# Fitting a minibinder to bacterial dihydrofolate reductase

This site on bacterial dihydrofolate reductase mixes oily side chains with charged groups and exposed backbone. A binder has to cover the nonpolar surface without leaving polar atoms cut off from water and short of partners.

Target sequence: MILSVIVAVAENGVIGNAGRMPWHISEDLKRFKRITSGHPVVMGRKTFESLGSKPLPNRLNIVVTRNPEFTVPEGVVAVSSLEQVAEKYKDTAKEVFIIGGGEIYRQAVPLADKLYLTRIQAAPQGDTHFPEITADRWRMVWNETHPAAGETPAFEFTDYIRVGR

Starting binder, a helical design of 66 residues: MDVQFLAELAEKHKGDYEAMFNVAILVLGEVDSDDPEKFDRLFDALFNIGNPESRKEFIELYKELA

A model of the two together, with the target as the first chain:
Amino acid sequence: MILSVIVAVAENGVIGNAGRMPWHISEDLKRFKRITSGHPVVMGRKTFESLGSKPLPNRLNIVVTRNPEFTVPEGVVAVSSLEQVAEKYKDTAKEVFIIGGGEIYRQAVPLADKLYLTRIQAAPQGDTHFPEITADRWRMVWNETHPAAGETPAFEFTDYIRVGR
Amino acid sequence: MDVQFLAELAEKHKGDYEAMFNVAILVLGEVDSDDPEKFDRLFDALFNIGNPESRKEFIELYKELA
Repeated sequence: MILSVIVAVAENGVIGNAGRMPWHISEDLKRFKRITSGHPVVMGRKTFESLGSKPLPNRLNIVVTRNPEFTVPEGVVAVSSLEQVAEKYKDTAKEVFIIGGGEIYRQAVPLADKLYLTRIQAAPQGDTHFPEITADRWRMVWNETHPAAGETPAFEFTDYIRVGR
Repeated sequence: MDVQFLAELAEKHKGDYEAMFNVAILVLGEVDSDDPEKFDRLFDALFNIGNPESRKEFIELYKELA
């Protein structure tokens, strides 16, 4: 199994509840769809509920919750931990994507093999931060820069692999 | 997917970028367009869903493109 994290992060480390953002990044939406389609996606309960409890299409949706009474629609899988996800895919070559939220990212980054980060040149207010990425554990293997355009801030796609286990 | 459900979901999450991104990914899963102008207009309208004109435009574009 390849455990991958995909996330958009601001310069100040903010993810998630970043307050009002009057813009969106169309290329990041397209990249997210392209990279995750056809793969299992793993999310916390709050993230699944933000989707109105509807699964993302063309992907197996896996919801992590410790609530044994939590029910999911047909075709969605509920698990109690990231360890259960790892056990499910341990003997496979599948790439499994962690898509949020903040608590699931915090648990996943120490275990992840790959990171797909969109780095946004903005510093919004927010209460949720992505963990610091250090060069002794992560090597950038690809990047693509996008300048600011109109109201859209500059951003960069950055892909990492874990170095040293 | 019901466009009214999506519009109401977006209204619920306005101002929350992560939640709005997730709604946008749901919408993107239903839309089949290579027209960059219509794509940008659709998602501009979605991310401004609290504006009544934007909500109307989102509904019209979604019905056209979905």

All structures and binding effects described here are computed, not measured. Each step edits the reference, meaning the best binder so far.

## Step 1: p.Glu18His and p.Leu28Ile

Problem: In binder helix 2, Glu18 grazes target Gly16, Asn17, Thr47 and Gly101, while Leu28 rests against target Leu29 and Lys33. What do histidine and isoleucine change?

Solution: Predicted binding is about the same, and the reference stays. His18 remains peripheral and Ile28 keeps leucine's contacts, which probably explains the tolerance.

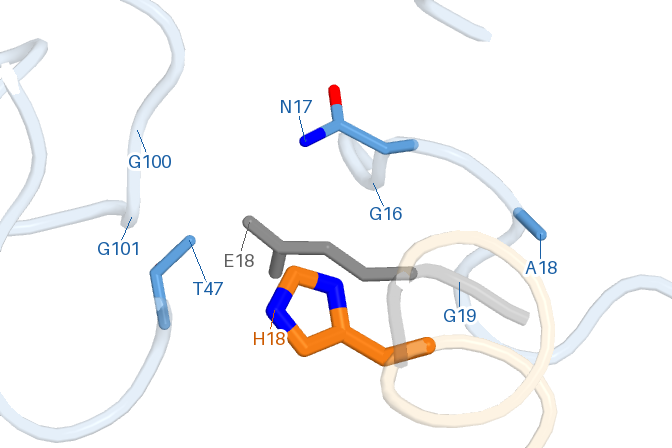
Binder p.Glu18His, with the old side chain gray, the new one orange, and target residues including Gly16 and Asn17 blue. In every panel, a dashed line is a polar contact in that particular model; the text counts only contacts that most of the models share.

## Step 2: p.Phe21Arg

Problem: Phe21, in binder helix 2, lies against target Asp28, Leu29 and Phe32. How does a positive charge fare here?

Solution: The modelled interface holds level, so the edit is not kept. Arg21 touches target Ala8 and forms a salt bridge with target Asp28, plausibly offsetting the lost aromatic packing.

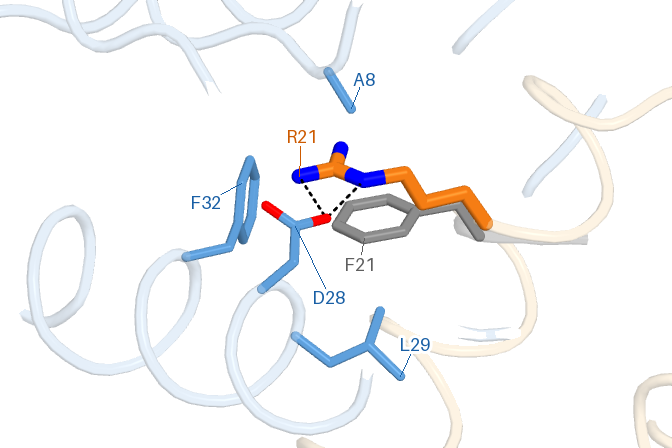
Binder p.Phe21Arg with target Ala8, Asp28, Leu29 and Phe32.

## Step 3: p.Phe43Ser and p.Asp44Gly

Problem: In binder helix 3, Phe43 contacts target His24 and Leu29, and Asp44 hydrogen-bonds to that histidine. What happens when both shrink?

Solution: The pair is predicted to boost binding and enters the reference. Ser43 takes over the bond to target His24, and binder Asp40 gains a salt bridge with target Lys30. This polar rearrangement may help, though neither edit can be credited alone.

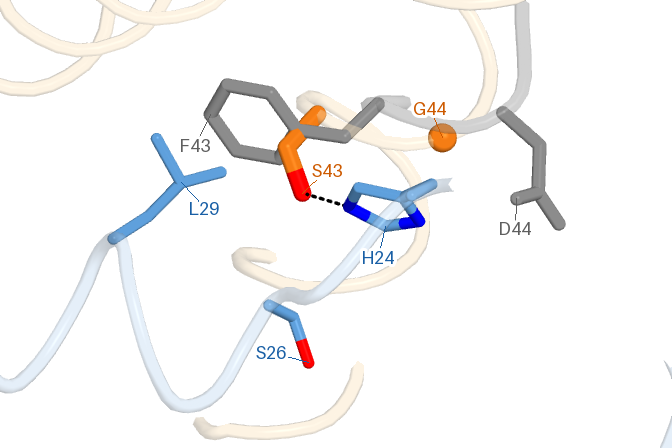
Binder p.Phe43Ser and p.Asp44Gly with target His24, Ser26 and Leu29.

## Step 4: p.Gly29Leu and p.Phe47His

Problem: Binder Gly29, in helix 2, skims target Pro57 and Asn58, while Phe47, in helix 3, leans on target His24. How do leucine and histidine compare?

Solution: The modelled interface deteriorates, and the reference stands. Binder Leu29 reaches target Lys33, Leu56, Pro57 and Arg59, and His47 hydrogen-bonds to the backbone of target Pro22. Binder Leu28 loses its backbone bond to target Lys33, but the contacts do not clearly explain the decline.

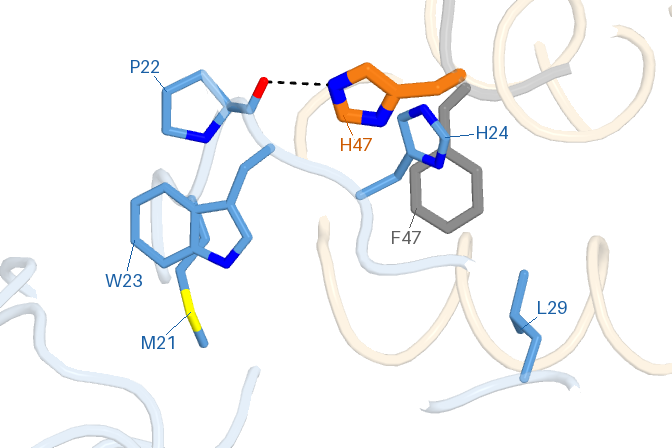
Binder p.Phe47His with target Pro22, Trp23 and His24.

## Step 5: p.Gly15Asn and p.Gly44Ser

Problem: Binder loop residue Gly15 brushes the target loop around Gly19, and binder Gly44 hardly reaches target His24. Do small polar side chains matter here?

Solution: Predicted binding is essentially unchanged, and neither edit is kept. Asn15 meets target Gly19 and Ser44 stays marginal, apparently adding little.

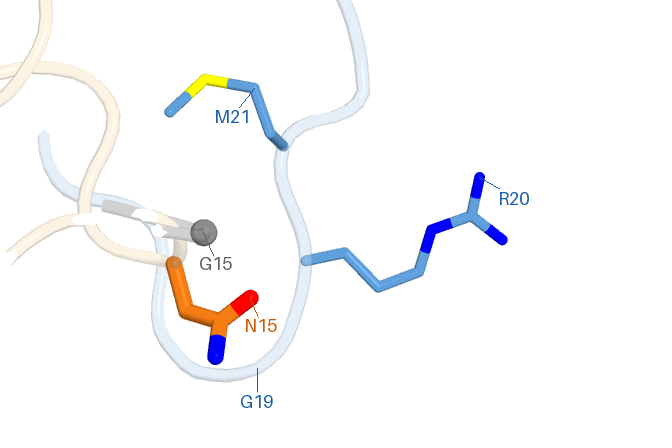
Binder p.Gly15Asn with target Gly19, Arg20 and Met21.

## Step 6: p.His13Leu and p.Ser43Phe

Problem: His13, in binder helix 1, hydrogen-bonds to the backbone of target Ser50, and binder Ser43 bonds to target His24. What if both become nonpolar?

Solution: This is predicted to diminish binding greatly, so the reference stays. Leu13 scarcely reaches target Ser50, Phe43 contacts target His24 and Leu29, and binder Asp40 loses its salt bridge. The missing polar contacts may be responsible, but this step cannot separate the edits.

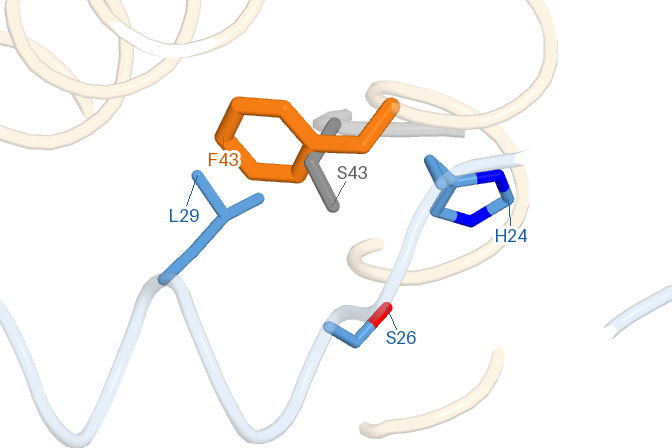
Binder p.Ser43Phe with target His24, Ser26 and Leu29.

## Step 7: p.Phe21Trp and p.Phe47Ser

Problem: Binder Phe21 sits against target Asp28, Leu29 and Phe32, and binder Phe47 against target His24. What follows from enlarging one ring and removing the other?

Solution: The modelled interface deteriorates sharply, and both edits are dropped. Trp21 retains only target Leu29, while Ser47 bonds to target His24 in place of binder Ser43. A poorly fitting indole, the missing ring at 47, or both could be the cause.

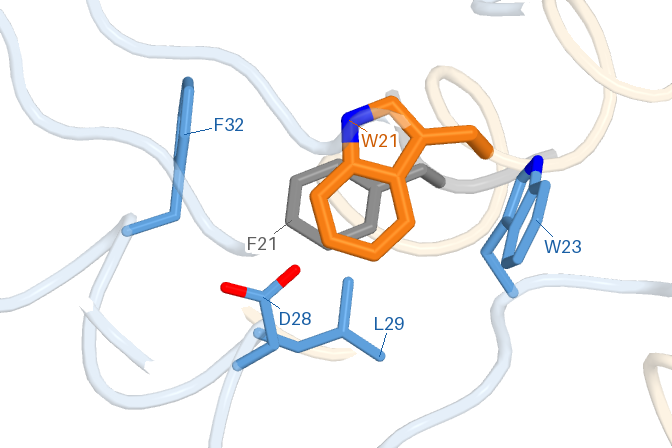
Binder p.Phe21Trp with target Trp23, Asp28, Leu29 and Phe32.

## Step 8: p.Asp16Leu

Problem: Binder loop residue Asp16 touches target Asn17. What does a nonpolar replacement do?

Solution: Leucine is predicted to diminish binding and is not kept. It still touches target Asn17, which even gains bonds to the binder backbone, so the contacts leave the result unexplained. Aspartate may simply suit this loop better.

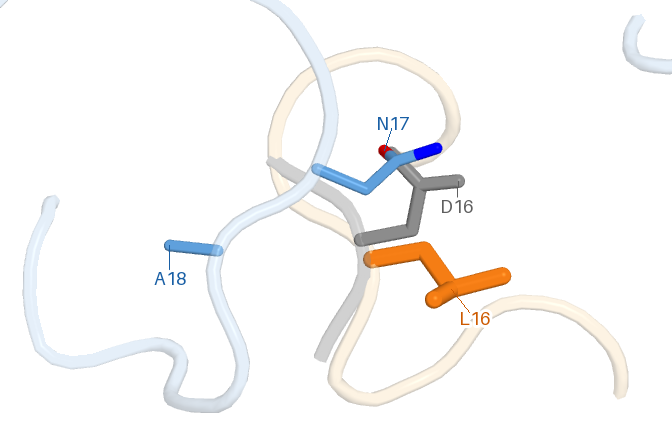
Binder p.Asp16Leu with target Asn17 and Ala18.

## Step 9: p.His13Thr and p.Phe21Leu

Problem: Binder His13 bonds to target Ser50, and binder Phe21 covers target Asp28, Leu29 and Phe32. How do smaller side chains fare?

Solution: They are predicted to diminish binding severely, leaving the reference in place. The binder cannot be positioned reliably, so no new contacts are available to explain why.

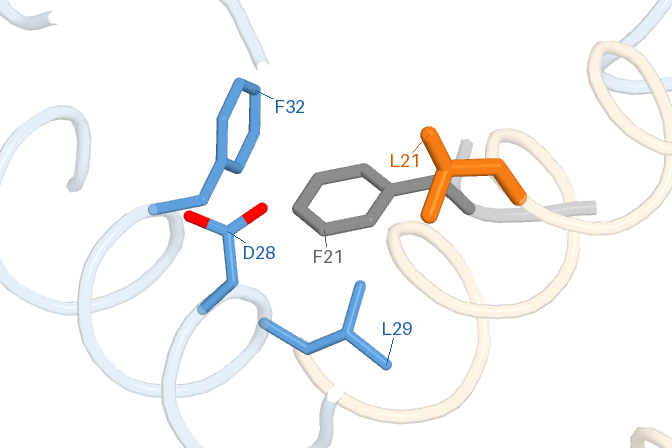
Binder p.Phe21Leu with target Asp28, Leu29 and Phe32.

## Step 10: p.His13Pro and p.Ile25Tyr

Problem: Binder His13 meets target Ser50, while Ile25, in helix 2, nestles among target Leu29, Phe32 and Leu56. What do proline and tyrosine bring?

Solution: The modelled interface deteriorates greatly, and the reference stays. No trustworthy bound arrangement emerges. Proline could disturb helix 1 and tyrosine could crowd the site, but both ideas are conjecture.

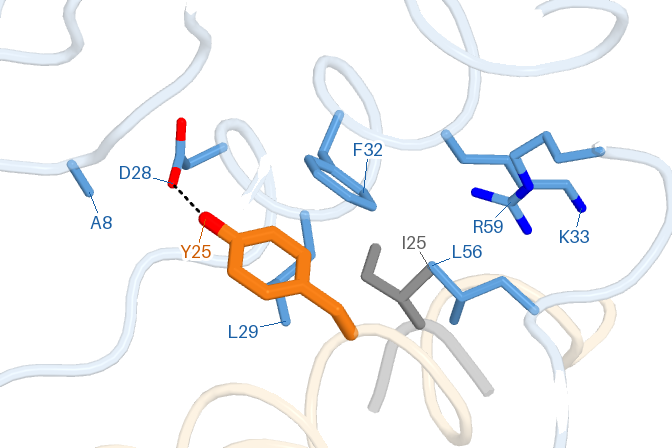
Binder p.Ile25Tyr with target Leu29, Phe32 and Leu56.

## Step 11: p.His13Leu and p.Tyr17Met

Problem: Binder His13 engages target Ser50, and Tyr17, in helix 2, lies on target Met21 and Trp23. What if both rings give way to nonpolar chains?

Solution: The pair is predicted to diminish binding steeply and is discarded. The binder's placement is too uncertain to read contacts. His13 is replaced in several large losses, which suggests it matters, although it never changes alone.

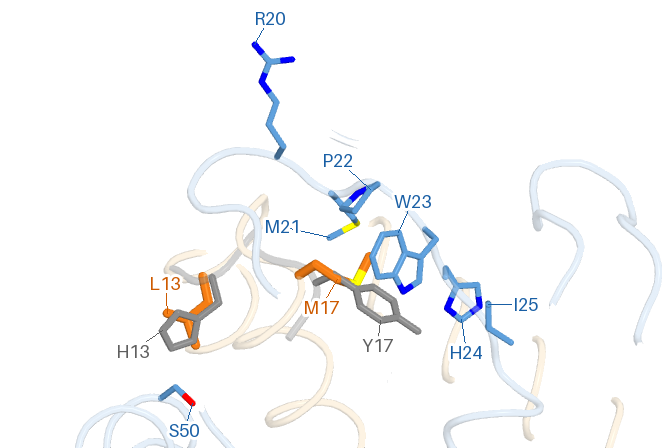
Binder p.Tyr17Met and p.His13Leu with target Met21, Trp23 and Ser50.

## Step 12: p.Ile25Gln

Problem: Binder Ile25 contacts the nonpolar side chains of target Leu29, Phe32 and Leu56. How does an amide fare among them?

Solution: The modelled interface improves, making this the reference. Gln25 keeps contact with target Phe32 and hydrogen-bonds to the backbone of target Leu29, while binder Asn22 regains a bond to target Ser50. Glutamine probably suits the spot because its methylenes pack while its amide satisfies a polar backbone group.

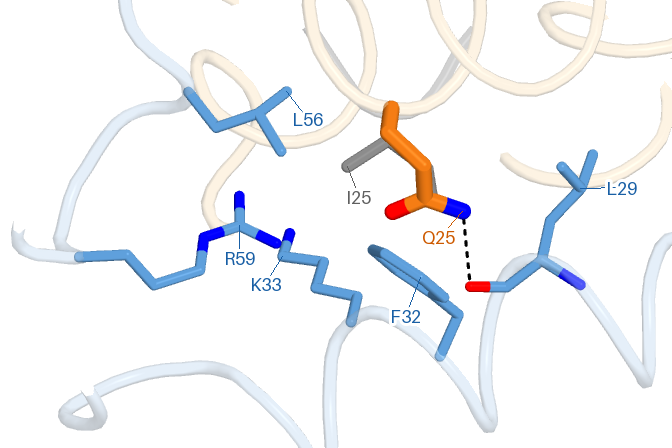
Binder p.Ile25Gln with target Leu29, Phe32 and Leu56.

## Step 13: p.Phe21Ile and p.Ser43Gln

Problem: Binder Phe21 spans target Asp28, Leu29 and Phe32, and binder Ser43 bonds to target His24. What do a branched chain and a longer polar one change?

Solution: Together they are predicted to diminish binding, so the reference holds. Ile21 reaches only target Leu29, and Gln43 touches target His24 and Leu29 without the hydrogen bond. Reduced packing or lost polar contacts, including binder Asp40's salt bridge, may contribute.

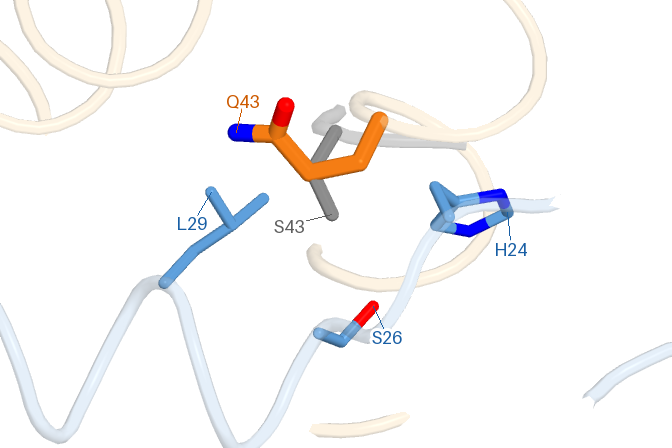
Binder p.Ser43Gln with target His24, Ser26 and Leu29.

## Step 14: p.Val23Ile and p.Leu26Val

Problem: In binder helix 2, Val23 grazes target Ser50 and Leu51, while Leu26 presses against target Leu51, Lys54 and Leu56. What if one gains a carbon and the other loses one?

Solution: The modelled interface deteriorates sharply, and neither edit is kept. Ile23 remains marginal, Val26 retains only target Leu51, and binder His13 and Asn22 lose their bonds to target Ser50. The pair may unsettle the fit along this stretch.

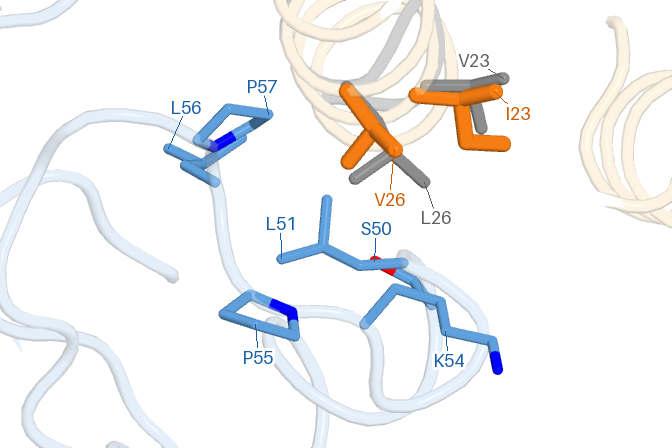
Binder p.Leu26Val and p.Val23Ile with target Ser50, Leu51, Lys54 and Leu56.

## Step 15: p.Glu30Tyr and p.Ser43Phe

Problem: Glu30, in binder helix 2, touches target Pro57, and binder Ser43 bonds to target His24. What do aromatic rings do here?

Solution: They are predicted to boost binding and join the reference. Tyr30 lies on target Pro57, and Phe43 covers target His24 and Leu29. Ring packing plausibly outweighs the lost hydrogen bonds, including binder His13's. Phe43 also appears in the large loss of step 6, so its own contribution is unclear.

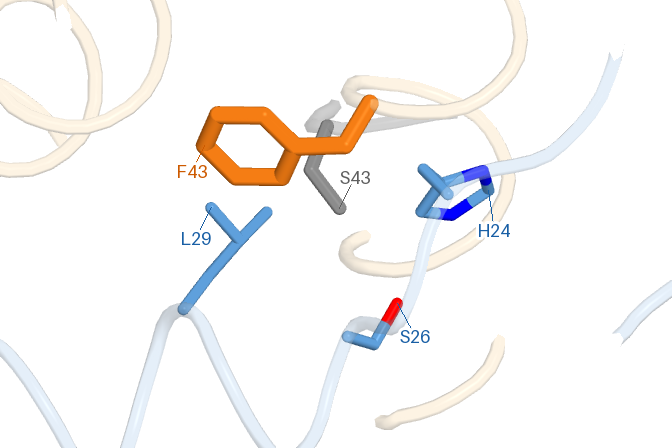
Binder p.Ser43Phe with target His24, Ser26 and Leu29.

## Step 16: p.Gln25Leu

Problem: Binder Gln25 touches target Phe32 and bonds to the backbone of target Leu29. How does similarly sized leucine compare?

Solution: The modelled interface deteriorates, so glutamine stays. Leu25 keeps the contact with target Phe32, but its side chain cannot hydrogen-bond, which is the likely cost.

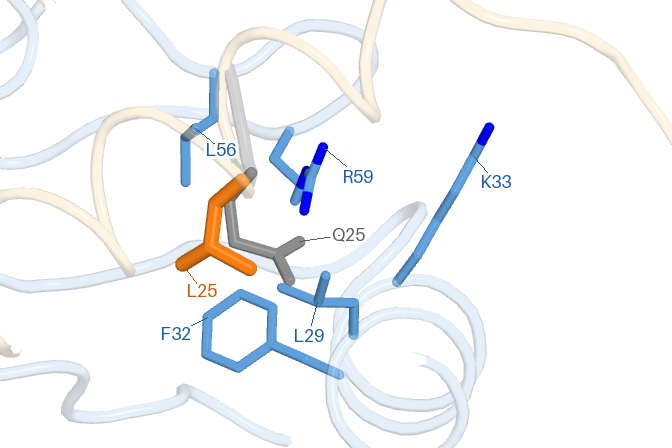
Binder p.Gln25Leu with target Leu29, Phe32 and Leu56.

## Step 17: p.Gln25Ile

Problem: Binder Gln25 still engages target Leu29 and Phe32. What does restoring isoleucine do, now that Tyr30 and Phe43 are in the binder?

Solution: The edit is predicted to diminish binding and is not kept. Ile25 contacts target Phe32 and Leu56, but that packing apparently cannot replace the backbone bond, in agreement with step 12.

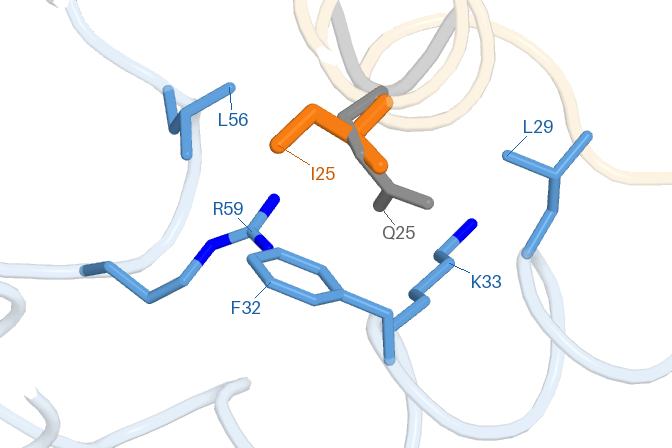
Binder p.Gln25Ile with target Leu29, Phe32 and Leu56.

## The best design

The reference from step 15 ranks highest, with predicted binding far better than the start's. Its net edits are p.Ile25Gln, p.Glu30Tyr and p.Asp44Gly.

Final sequence: MDVQFLAELAEKHKGDYEAMFNVAQLVLGYVDSDDPEKFDRLFGALFNIGNPESRKEFIELYKELA

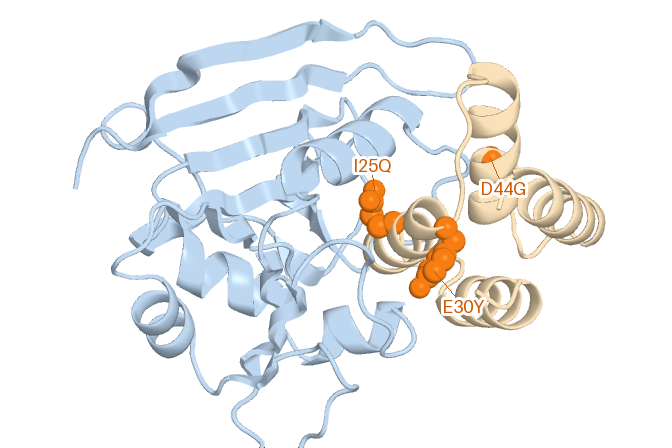
The whole final complex, with the target pale blue, the binder pale orange, and side chains that differ from the start as orange spheres.

## What this target wants from a binder

The predictions favor broad nonpolar packing with well-placed hydrogen bonds. The clearest preference is at binder position 25, where glutamine reaches the backbone of target Leu29 and outranks isoleucine and leucine.

Around it, the favored binder sets Phe21 against target Leu29 and Phe32, although arginine paired with target Asp28 does about as well. Binder Leu26 covers target Leu51 and Lys54, and binder His13 and Asn22 meet target Ser50. Aromatic binder residues extend the interface: Tyr17 on target Met21 and Trp23, Tyr30 on target Pro57, and Phe43 and Phe47 on target His24. Serine is also workable at 43.

The predictions disfavor leucine at binder position 16. They also argue against replacing binder His13, Tyr17 or Phe47, shortening Leu26, or putting tryptophan, leucine or isoleucine at 21, though these cautions rest on paired edits. Extra contacts alone do not ensure better predicted binding.